# Reshaping a nanobody against an Azospirillum DUF2147 protein

The nanobody covers a patch of strands and loops on a DUF2147 domain-containing protein from Azospirillum. The strands present aliphatic and aromatic side chains among charged ones, while the loops are largely polar and often acidic.

Target sequence: MLRSVVIAVGCLALVRLPGTASAADLQGVWLTADKDAVLRITRCANRFCGRIIWLENATDRSGSPRLDQKNPDPAKQAQRICGLVVITGLTPVGPDRWDGSVYNPQDGQTYSGSITVLSDESLRVRAYIGLPIFGRSETWTRVNGSSANEIEYKCRSHG

Starting nanobody: DVQLVESGGGLVQAGGSLGLSCAASGTISRYYVMGWYRQAPGKQREMVATSNQFGAPNYADSAKGRFTISRDNAKNTVYLQMNSLKPEDTAVYYCNYLSFRSFFSGTDYWGQGTQVTVSS

In silico complex, binder last:
């Protein structure tokens, strides 16, 4: 009688846990929590960056483009806020998390930033100084296909 | 709504020092930035210094090394210590309060302004 030896090749193969994310899940077009800005996250060199591609309030009361007037570098104060790269240096630091810098043109400050991919449709974005617990978070939602393409021209049409 | 009360302006000799303060009251947002801007006659209003909700400062080049911004969050108050004052620092100094709703939206509130005059 044949001895059947069942070798259970262990299920130590990669088990994909909830919240595991790739660079493709990070990249795309993202609407901010208050729906007043849209950003595109793309690769920039060997890291990732975020650019403002739409603002609800892209112009001042005179109809002129809002400028980066609070920037600590005087040479940058005349640049338009719409179209700025405001997220830089995003690098992976965990299975669903990327760390980088977030420039806020509203106060002219650069924060430490953390982006967690919550799903293929949502990011948790946190800006802080020092430890992450001393910061502020908001959730961004993905903007789909043709709507994303239409939004990208909005900063250019004001310029 | 937010109300701002500025104080500490006045006349000072070149090389002297002056302290400004600004207290915010009313509906104080959880996240806000306070700071100082100035406007000299015939010039645009310009940033001097800001302090975010964590106390991190941001200075204009003209202020670095001479001015110090500080913040007392218990009193919702921002202070500007101005040292080594020059005649070109003469301006109306305005307190600013920026209330955040998101990273890229907020509401600015402005004080009435306080005159700083630096004599040569």
């Amino acid at each position: 009688m044949l001895r059947s030896v069942v070798i259970a090749v262990g299920c130590l193969a990669l088990v994909r846990l909830p919240g595991t994310a790739s660079a493709a899940d990070l990249q795309g077009v993202w609407l901010t929590a208050d729906k007043d800005a849209v950003l595109r996250i793309t690769r920039c060199a060997n890291r990732f960056c975020g650019r403002i591609i739409w603002l609800e309030n892209a112009t001042d009361r005179s109809g002129s483009p809002r400028l980066d007037q609070k920037n600590p570098d005087p040479a940058k104060q005349a640049q338009r806020i719409c179209g700025l790269v405001v997220i830089t240096g995003l690098t992976p630091v965990g299975p669903d998390r990327w760390d980088g810098s977030v420039y806020n043109p509203q106060d002219g400050q650069t924060y430490s930033g953390s982006i967690t991919v919550l799903s293929d449709e949502s990011l948790r974005v946190r800006a802080y100084i020092g430890l992450p617990i001393f910061g502020r978070s908001e959730t961004w939602t993905r903007v789909n296909g043709s709507s994303a393409n239409e939004i990208e021209y909005k900063c250019r049409s004001h310029g | 709504d937010v109300q701002l009360v500025e104080s500490g302006g006045g006349l000072v000799q070149a090389g002297g020092s002056l302290g400004l303060s600004c207290a915010a009251s009313g509906t104080i947002s959880r996240y806000y930035v306070m700071g100082w801007y100035r406007q000299a006659p015939g010039k645009q209003r310009e940033m001097v210094a800001t302090s975010n909700q964590f106390g991190a400062p941001n200075y204009a080049d003209s202020a670095k090394g001479r001015f110090t911004i500080s913040r007392d969050n218990a009193k919702n108050t921002v202070y500007l210590q101005m040292n080594s004052l020059k005649p070109e620092d003469t301006a109306v100094y305005y307190c600013n309060y920026l209330s955040f709703r998101s990273f890229f939206s907020g509401t600015d509130y402005w004080g009435q302004g306080t005159q700083v005059t630096v004599s040569s």

All structures and binding changes here are computed predictions, not measurements.

In the starting model, the binder's CDR3 reaches from target Asp36 to Gln106 and Trp140. CDR2 lies along target Gln109, Tyr111 and Phe134, and CDR1 meets target Arg136. Each variant makes substitutions in the running best, initially this starting nanobody, and is judged against it.

## 1. Tyr31Phe, Gln53Met and Pro57Thr

Binder Tyr31 rests on target Arg136, Gln53 has no steady partner, and the Pro57 backbone hydrogen-bonds to target Gln109. The variant is predicted to bind worse and is set aside. Phe31 keeps the arginine contact and Met53 finds no partner, while Thr57 loses the hydrogen bond. That loss may matter, but the substitutions cannot be separated.

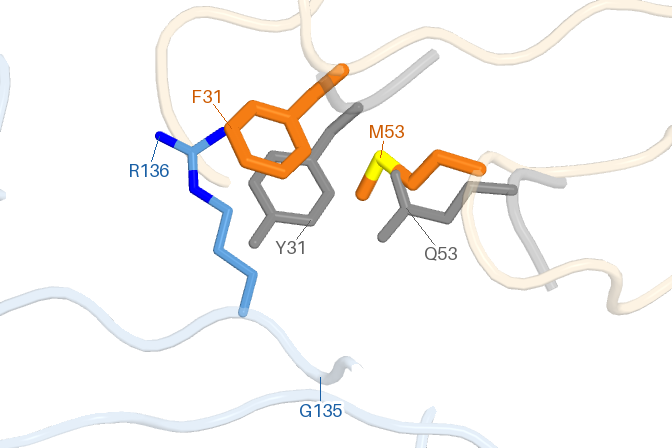
Tyr31Phe and Gln53Met near target Gly135 and Arg136, with old side chains gray, new ones orange and target residues blue. Dashes in these pictures mark polar contacts in a single prediction; the discussion ignores those that don't recur across predictions.

## 2. Tyr31Phe, Phe100Met and Ser102Lys

Tyr31, against target Arg136, now changes along with two CDR3 residues. Phe100 lies on target Gln106 and Asp107, and Ser102 touches target Asp34 and hydrogen-bonds to Asp36. Computed binding goes up, and all three substitutions enter the running best.

Lys102 lies along target Asp34 and Asp36 and forms a salt bridge with Glu56, while the Met100 backbone bonds to target Arg136. Binder Gln53 also gains contacts with target Tyr111 and Arg136. A long, positive side chain plausibly suits the acidic patch, though no single substitution can take the credit.

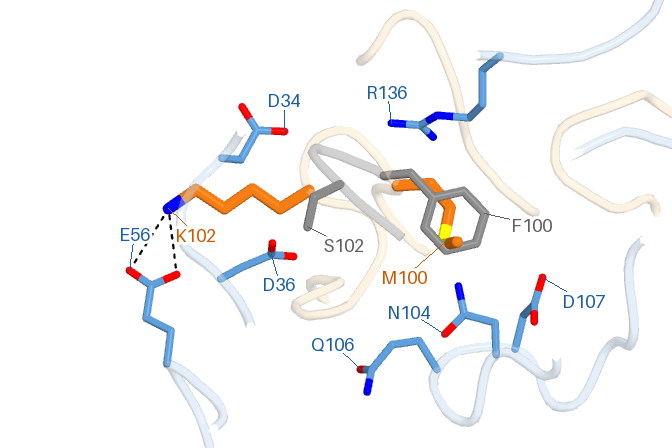
Ser102Lys and Phe100Met with target Asp34, Asp36, Glu56, Gln106 and Arg136.

## 3. Leu98Gly, Arg101Lys and Ser105Gly

In CDR3, Leu98 sits against target Gln106 and Asp107, and the backbones of Arg101 and Ser105 bond to target Arg136 and Asp36, respectively. This variant is a far poorer predicted binder. It cannot be placed reliably on the target, so its contacts are unknown. Two added glycines may leave the loop too flexible.

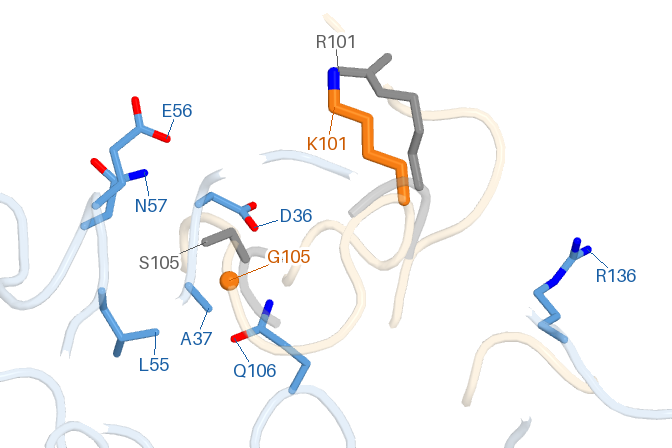
Ser105Gly and Arg101Lys with target Asp36, Glu56, Gln106 and Arg136.

## 4. Phe54Met

Phe54 of CDR2 nestles among target Tyr111, Ala127, Tyr128, Ile129, Gly135 and Arg136. With methionine, computed binding drops sharply. Met54 touches only target Phe134, and neighboring binder Gln53 loses its contacts. A flexible chain apparently cannot fill this hollow as a flat ring does.

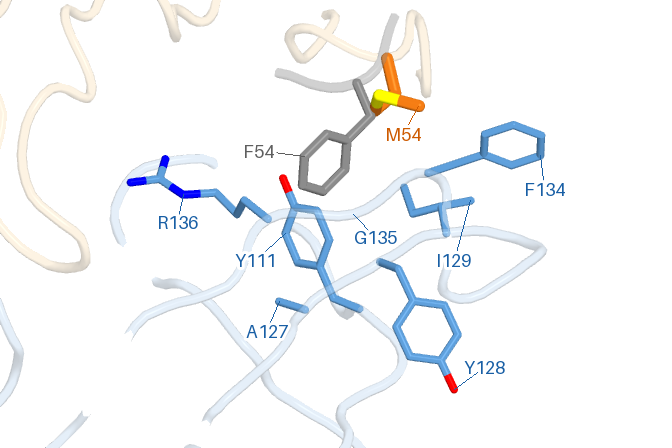
Phe54Met with target Tyr111, Ala127, Ile129, Phe134 and Arg136.

## 5. Phe54Tyr

Here the ring lodged between target Tyr111 and Gly135 gains a hydroxyl. The variant is predicted to bind more weakly. Tyr54 trades the hollow for target Phe134, touching it and bonding to its backbone, and binder Gln53 again disengages. The hollow probably has no room for the polar tip.

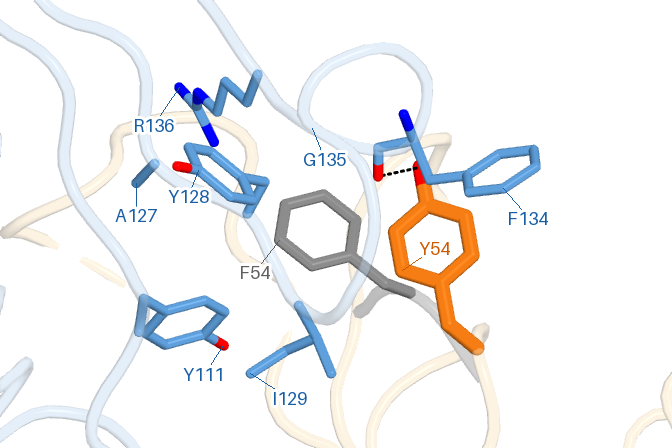
Phe54Tyr with target Tyr111, Phe134, Gly135 and Arg136.

## 6. Gln53Met and Ser99Ala

Binder Gln53 hydrogen-bonds to target Tyr111 and Arg136, whereas Ser99 makes no lasting contact. Computed binding goes down. Met53 touches the same target residues without the hydrogen bonds, which suggests that the amide is useful. Binder Arg101 gains a salt bridge to target Asp34, but Lys102 loses its own to target Glu56, and Ser99Ala may share the blame.

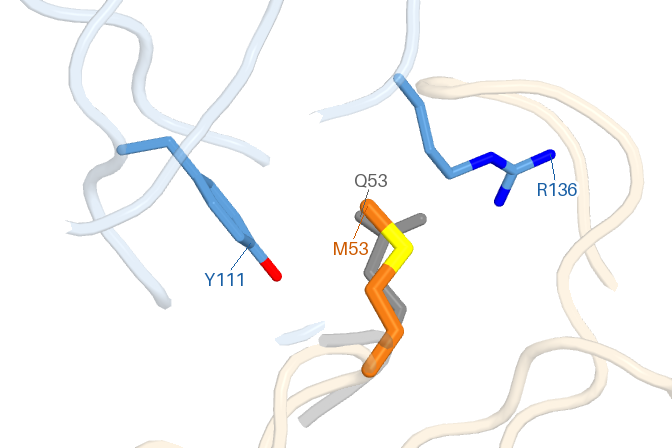
Gln53Met beside target Tyr111 and Arg136.

## 7. Phe54Leu

Leucine replaces the binder ring that spans target Tyr111, Ala127 and their neighbors. The result is predicted to bind far worse. Leu54 retains only target Ile129, and binder Arg101 loses its backbone bond to target Arg136. Hydrophobicity alone seems insufficient without the ring's shape.

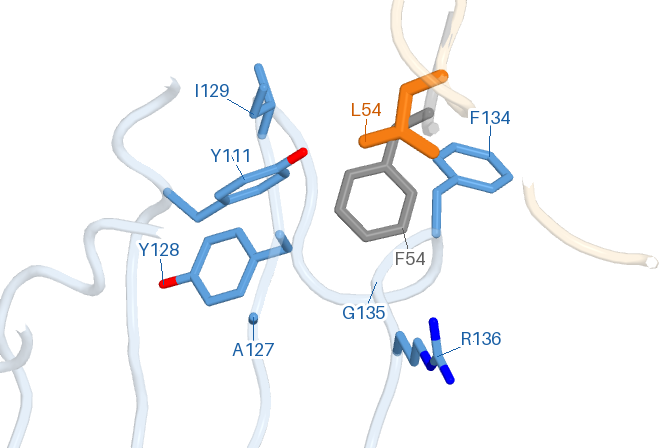
Phe54Leu with target Tyr111, Ala127, Ile129 and Arg136.

## 8. Phe54Thr and Asn58Ser

Both positions belong to CDR2, with Phe54 in its hollow and Asn58 against target Gln109. Computed binding falls steeply. Neither new residue holds a steady contact, and binder Gln53 lets go of target Tyr111 and Arg136. The smaller side chains probably fall short of the surface.

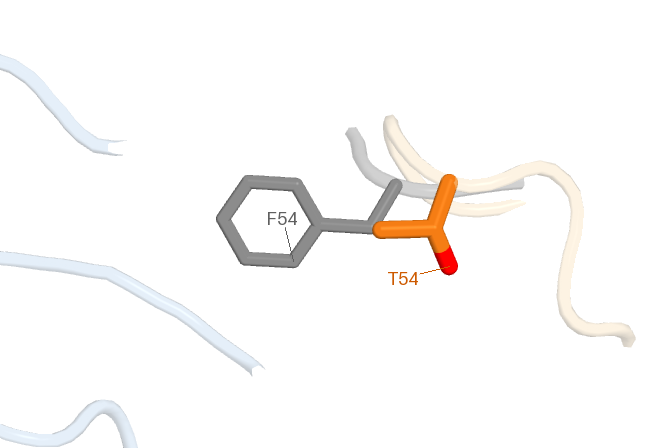
Phe54Thr, with the old binder laid onto the new pose and no target residue near enough to draw.

## 9. Phe54Thr

The ring in the hollow changes to threonine, this time with binder Asn58 intact. This too is a much poorer predicted binder. Thr54 only grazes target Phe134, and the contacts of binder Gln53 disappear. Phe54Thr thus suffices for a large predicted loss, likely because it leaves the hollow empty.

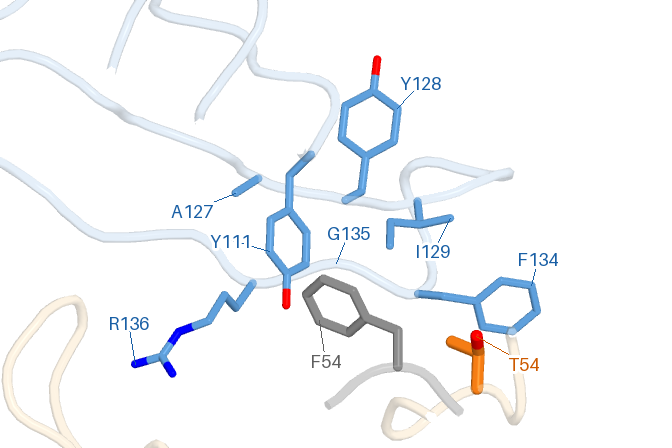
Phe54Thr with target Tyr111, Ala127, Phe134 and Arg136.

## 10. Gln53Arg, Phe103Leu and Gly106Asn

Binder Gln53 bonds to target Tyr111 and Arg136. In CDR3, Phe103 contacts target Val102 and Ala127 and makes a backbone bond to target Asn104, while Gly106 skims target Gln106. The variant is predicted to bind much more weakly. No dependable arrangement emerges to explain why, although Arg53 could repel target Arg136.

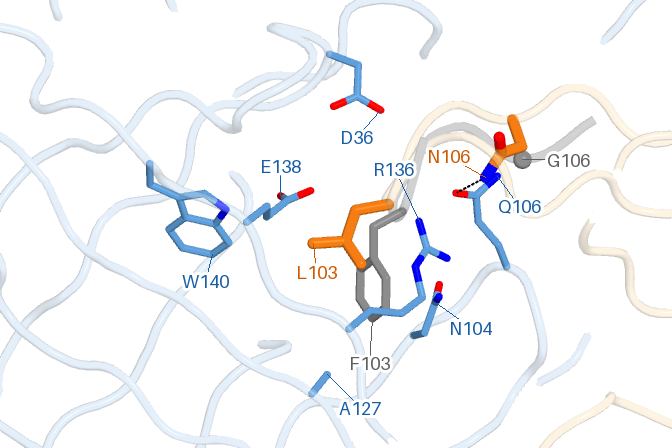
Phe103Leu and Gly106Asn with target Asn104, Gln106, Ala127 and Trp140.

## 11. Asn52Thr and Ser105Ala

Asn52 of CDR2 lightly brushes target Gln109, Tyr111 and Ile129, and binder Ser105 holds target Asp36 through packing and a backbone bond. Computed binding goes far down. Ala105 preserves those contacts, but Thr52 has no steady partner, and binder Phe31 and Gln53 both lose target Arg136. Asn52 may help shape CDR2, though its role is not isolated.

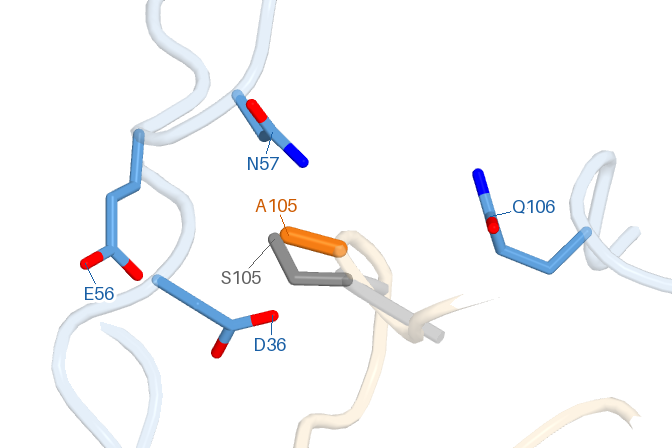
Ser105Ala with target Asp36, Glu56, Asn57 and Gln106.

## 12. Met100Asp and Asp108Ser

Binder Met100 touches target Gln106 and bonds through its backbone to Arg136, while binder Asp108 forms a salt bridge with target Lys70. The pair yields a far poorer predicted binder, whose placement is uncertain. Removing the lysine's partner and adding negative charge near target Asp107 could both be costly.

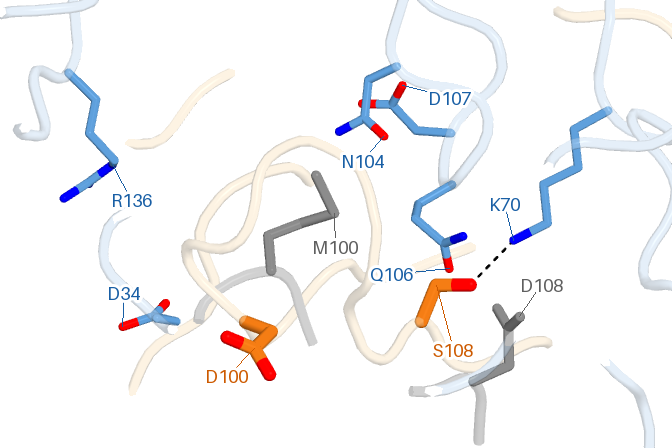
Met100Asp and Asp108Ser with target Lys70, Gln106, Asp107 and Arg136.

## 13. Phe31Ser, Phe54His and Phe104Leu

Binder Phe31 leans on target Arg136, and Phe54 occupies its hollow. Phe104 of CDR3 fills a mostly nonpolar pocket of target Thr32, Ala37, Leu39, Ile52, Val86 and Trp140. The variant is predicted to bind far worse.

Ser31 hardly reaches target Arg136, and His54 shifts to target Phe134. Leu104 keeps target Ala37 and Ile52 but exchanges the rest for Leu55 and Pro105. Poorer packing at any of these sites could contribute.

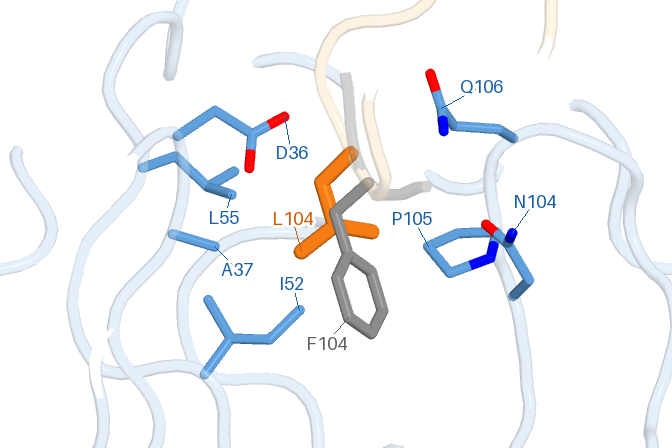
Phe104Leu with target Ala37, Ile52, Leu55 and Pro105.

## 14. Asn58Arg

In the running best, still variant 2, Asn58 rests against target Gln109. With arginine, the nanobody is predicted to bind more tightly and becomes the running best. Arg58 hydrogen-bonds to the backbone of target Asp107 and Gly108. Its length probably brings the guanidinium group, a good hydrogen-bond donor, within reach of their carbonyl oxygens.

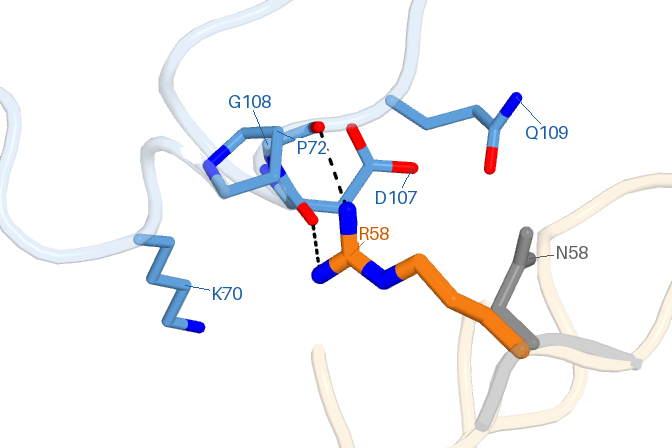
Asn58Arg with target Asp107, Gly108 and Gln109.

## 15. Phe104Tyr

Binder Phe104 sits in the pocket lined by target Leu39, Ile52 and Val86, with its backbone bonded to target Asp36. Adding a hydroxyl sends computed binding sharply down. The modelled complex is too uncertain to read contacts from, but a snug, oily pocket would likely resist both the bulk and the polarity.

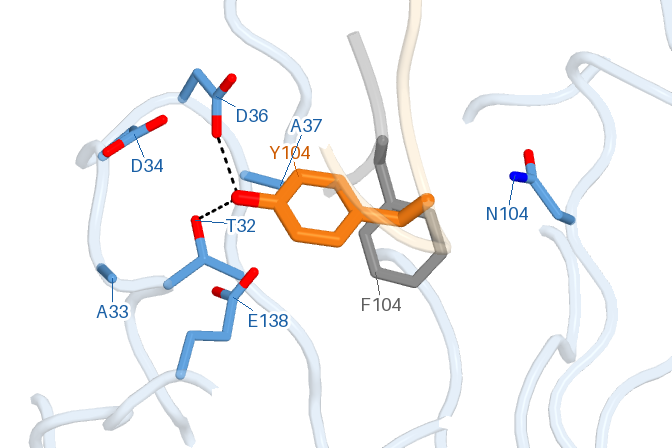
Phe104Tyr with target Thr32, Asp34, Asp36 and Ala37.

## 16. Phe103Ile

Binder Phe103 now contacts target Val102, Ala127, Glu138 and Trp140. The isoleucine variant is predicted to bind much worse. Ile103 keeps the backbone bond to target Asn104 and adds one to Glu138, but leaves Val102 and Trp140 for Arg136 and Ser137. Binder Lys102 also loses its salt bridge. Branching next to the backbone may distort this stretch of CDR3.

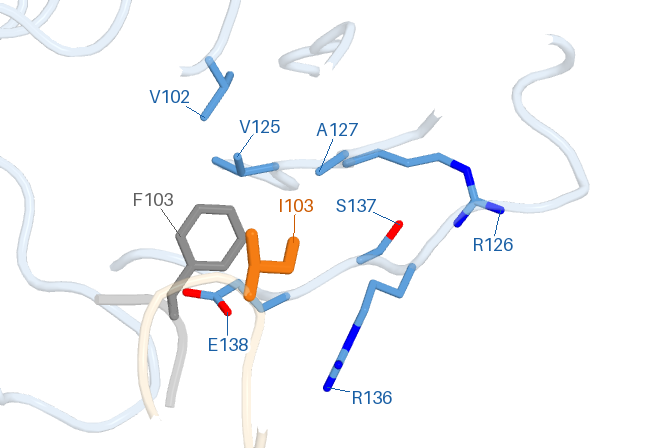
Phe103Ile with target Val102, Ala127, Arg136 and Glu138.

## 17. Phe54Leu

Leucine again replaces the ring in the hollow by target Tyr111, now with binder Arg58 present. Computed binding drops a long way. Leu54 touches only target Ile129 and Phe134, and binder Gln53 loses its partners. The arginine's added bonds do not appear to make the ring dispensable.

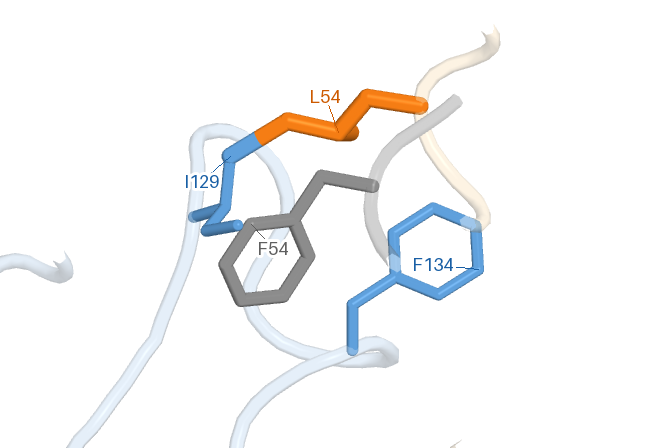
Phe54Leu near target Ile129 and Phe134, with the old binder laid onto the new pose.

## 18. Phe103Met and Asp108Glu

Binder Phe103 lies against target Val102, Ala127, Glu138 and Trp140, and binder Asp108 pairs with target Lys70. This variant is a better predicted binder, and both substitutions are kept.

Met103 stays on target Glu138 and Trp140, with backbone bonds to target Asn104 and Gln106. Binder Lys102 gains a backbone bond to target Gln106, and Glu108 maintains the salt bridge. Unbranched methionine may let the loop settle, or the longer acid may reach the lysine more easily, but neither is tested alone.

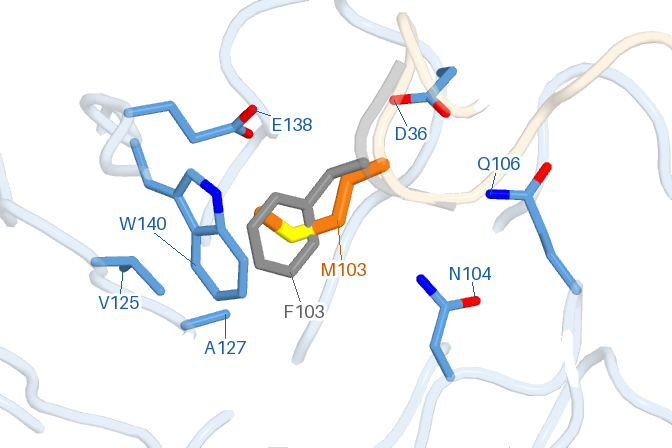
Phe103Met with target Asn104, Gln106, Ala127, Glu138 and Trp140.

## What the target wants from a binder

Variant 18 is the overall best and is predicted to bind far better than the start, with a confidently modelled interface. It carries Tyr31Phe, Asn58Arg, Phe100Met, Ser102Lys, Phe103Met and Asp108Glu.

Final nanobody: DVQLVESGGGLVQAGGSLGLSCAASGTISRFYVMGWYRQAPGKQREMVATSNQFGAPRYADSAKGRFTISRDNAKNTVYLQMNSLKPEDTAVYYCNYLSMRKMFSGTEYWGQGTQVTVSS

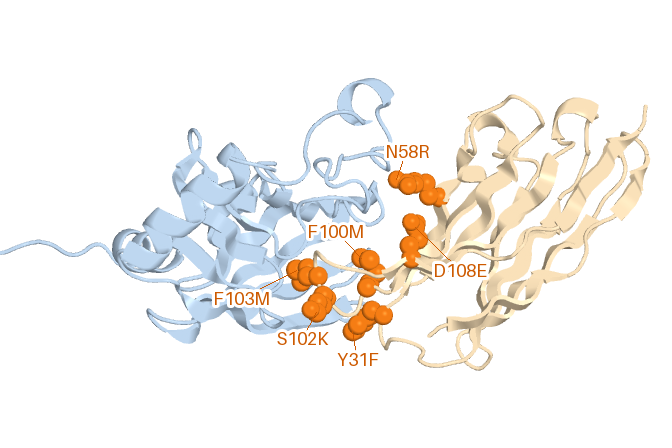
The final complex, with the target pale blue, the binder pale orange and side chains that differ from the start as orange spheres.

The predictions favor two phenylalanine anchors on the binder: Phe54 in the hollow by target Tyr111 and Ala127, and Phe104 in the pocket by target Leu39 and Ile52. Every variant that replaces either lowers computed binding, even when the replacement is tyrosine.

Around them, the models prefer polar side chains that reach a partner: Gln53 for target Tyr111 and Arg136, Arg58 for the target backbone at Asp107 and Gly108, Lys102 for the acidic patch by target Glu56, and an acid at binder position 108 for target Lys70. Methionine fits at binder positions 100 and 103, although each arrives with other substitutions.

CDR3 makes many of its hydrogen bonds through its backbone, so its shape probably matters as much as its side chains. The predictions argue against isoleucine at binder position 103 and, less certainly, against added glycines in CDR3, negative charge at position 100, and replacement of Asn52 or Gln53.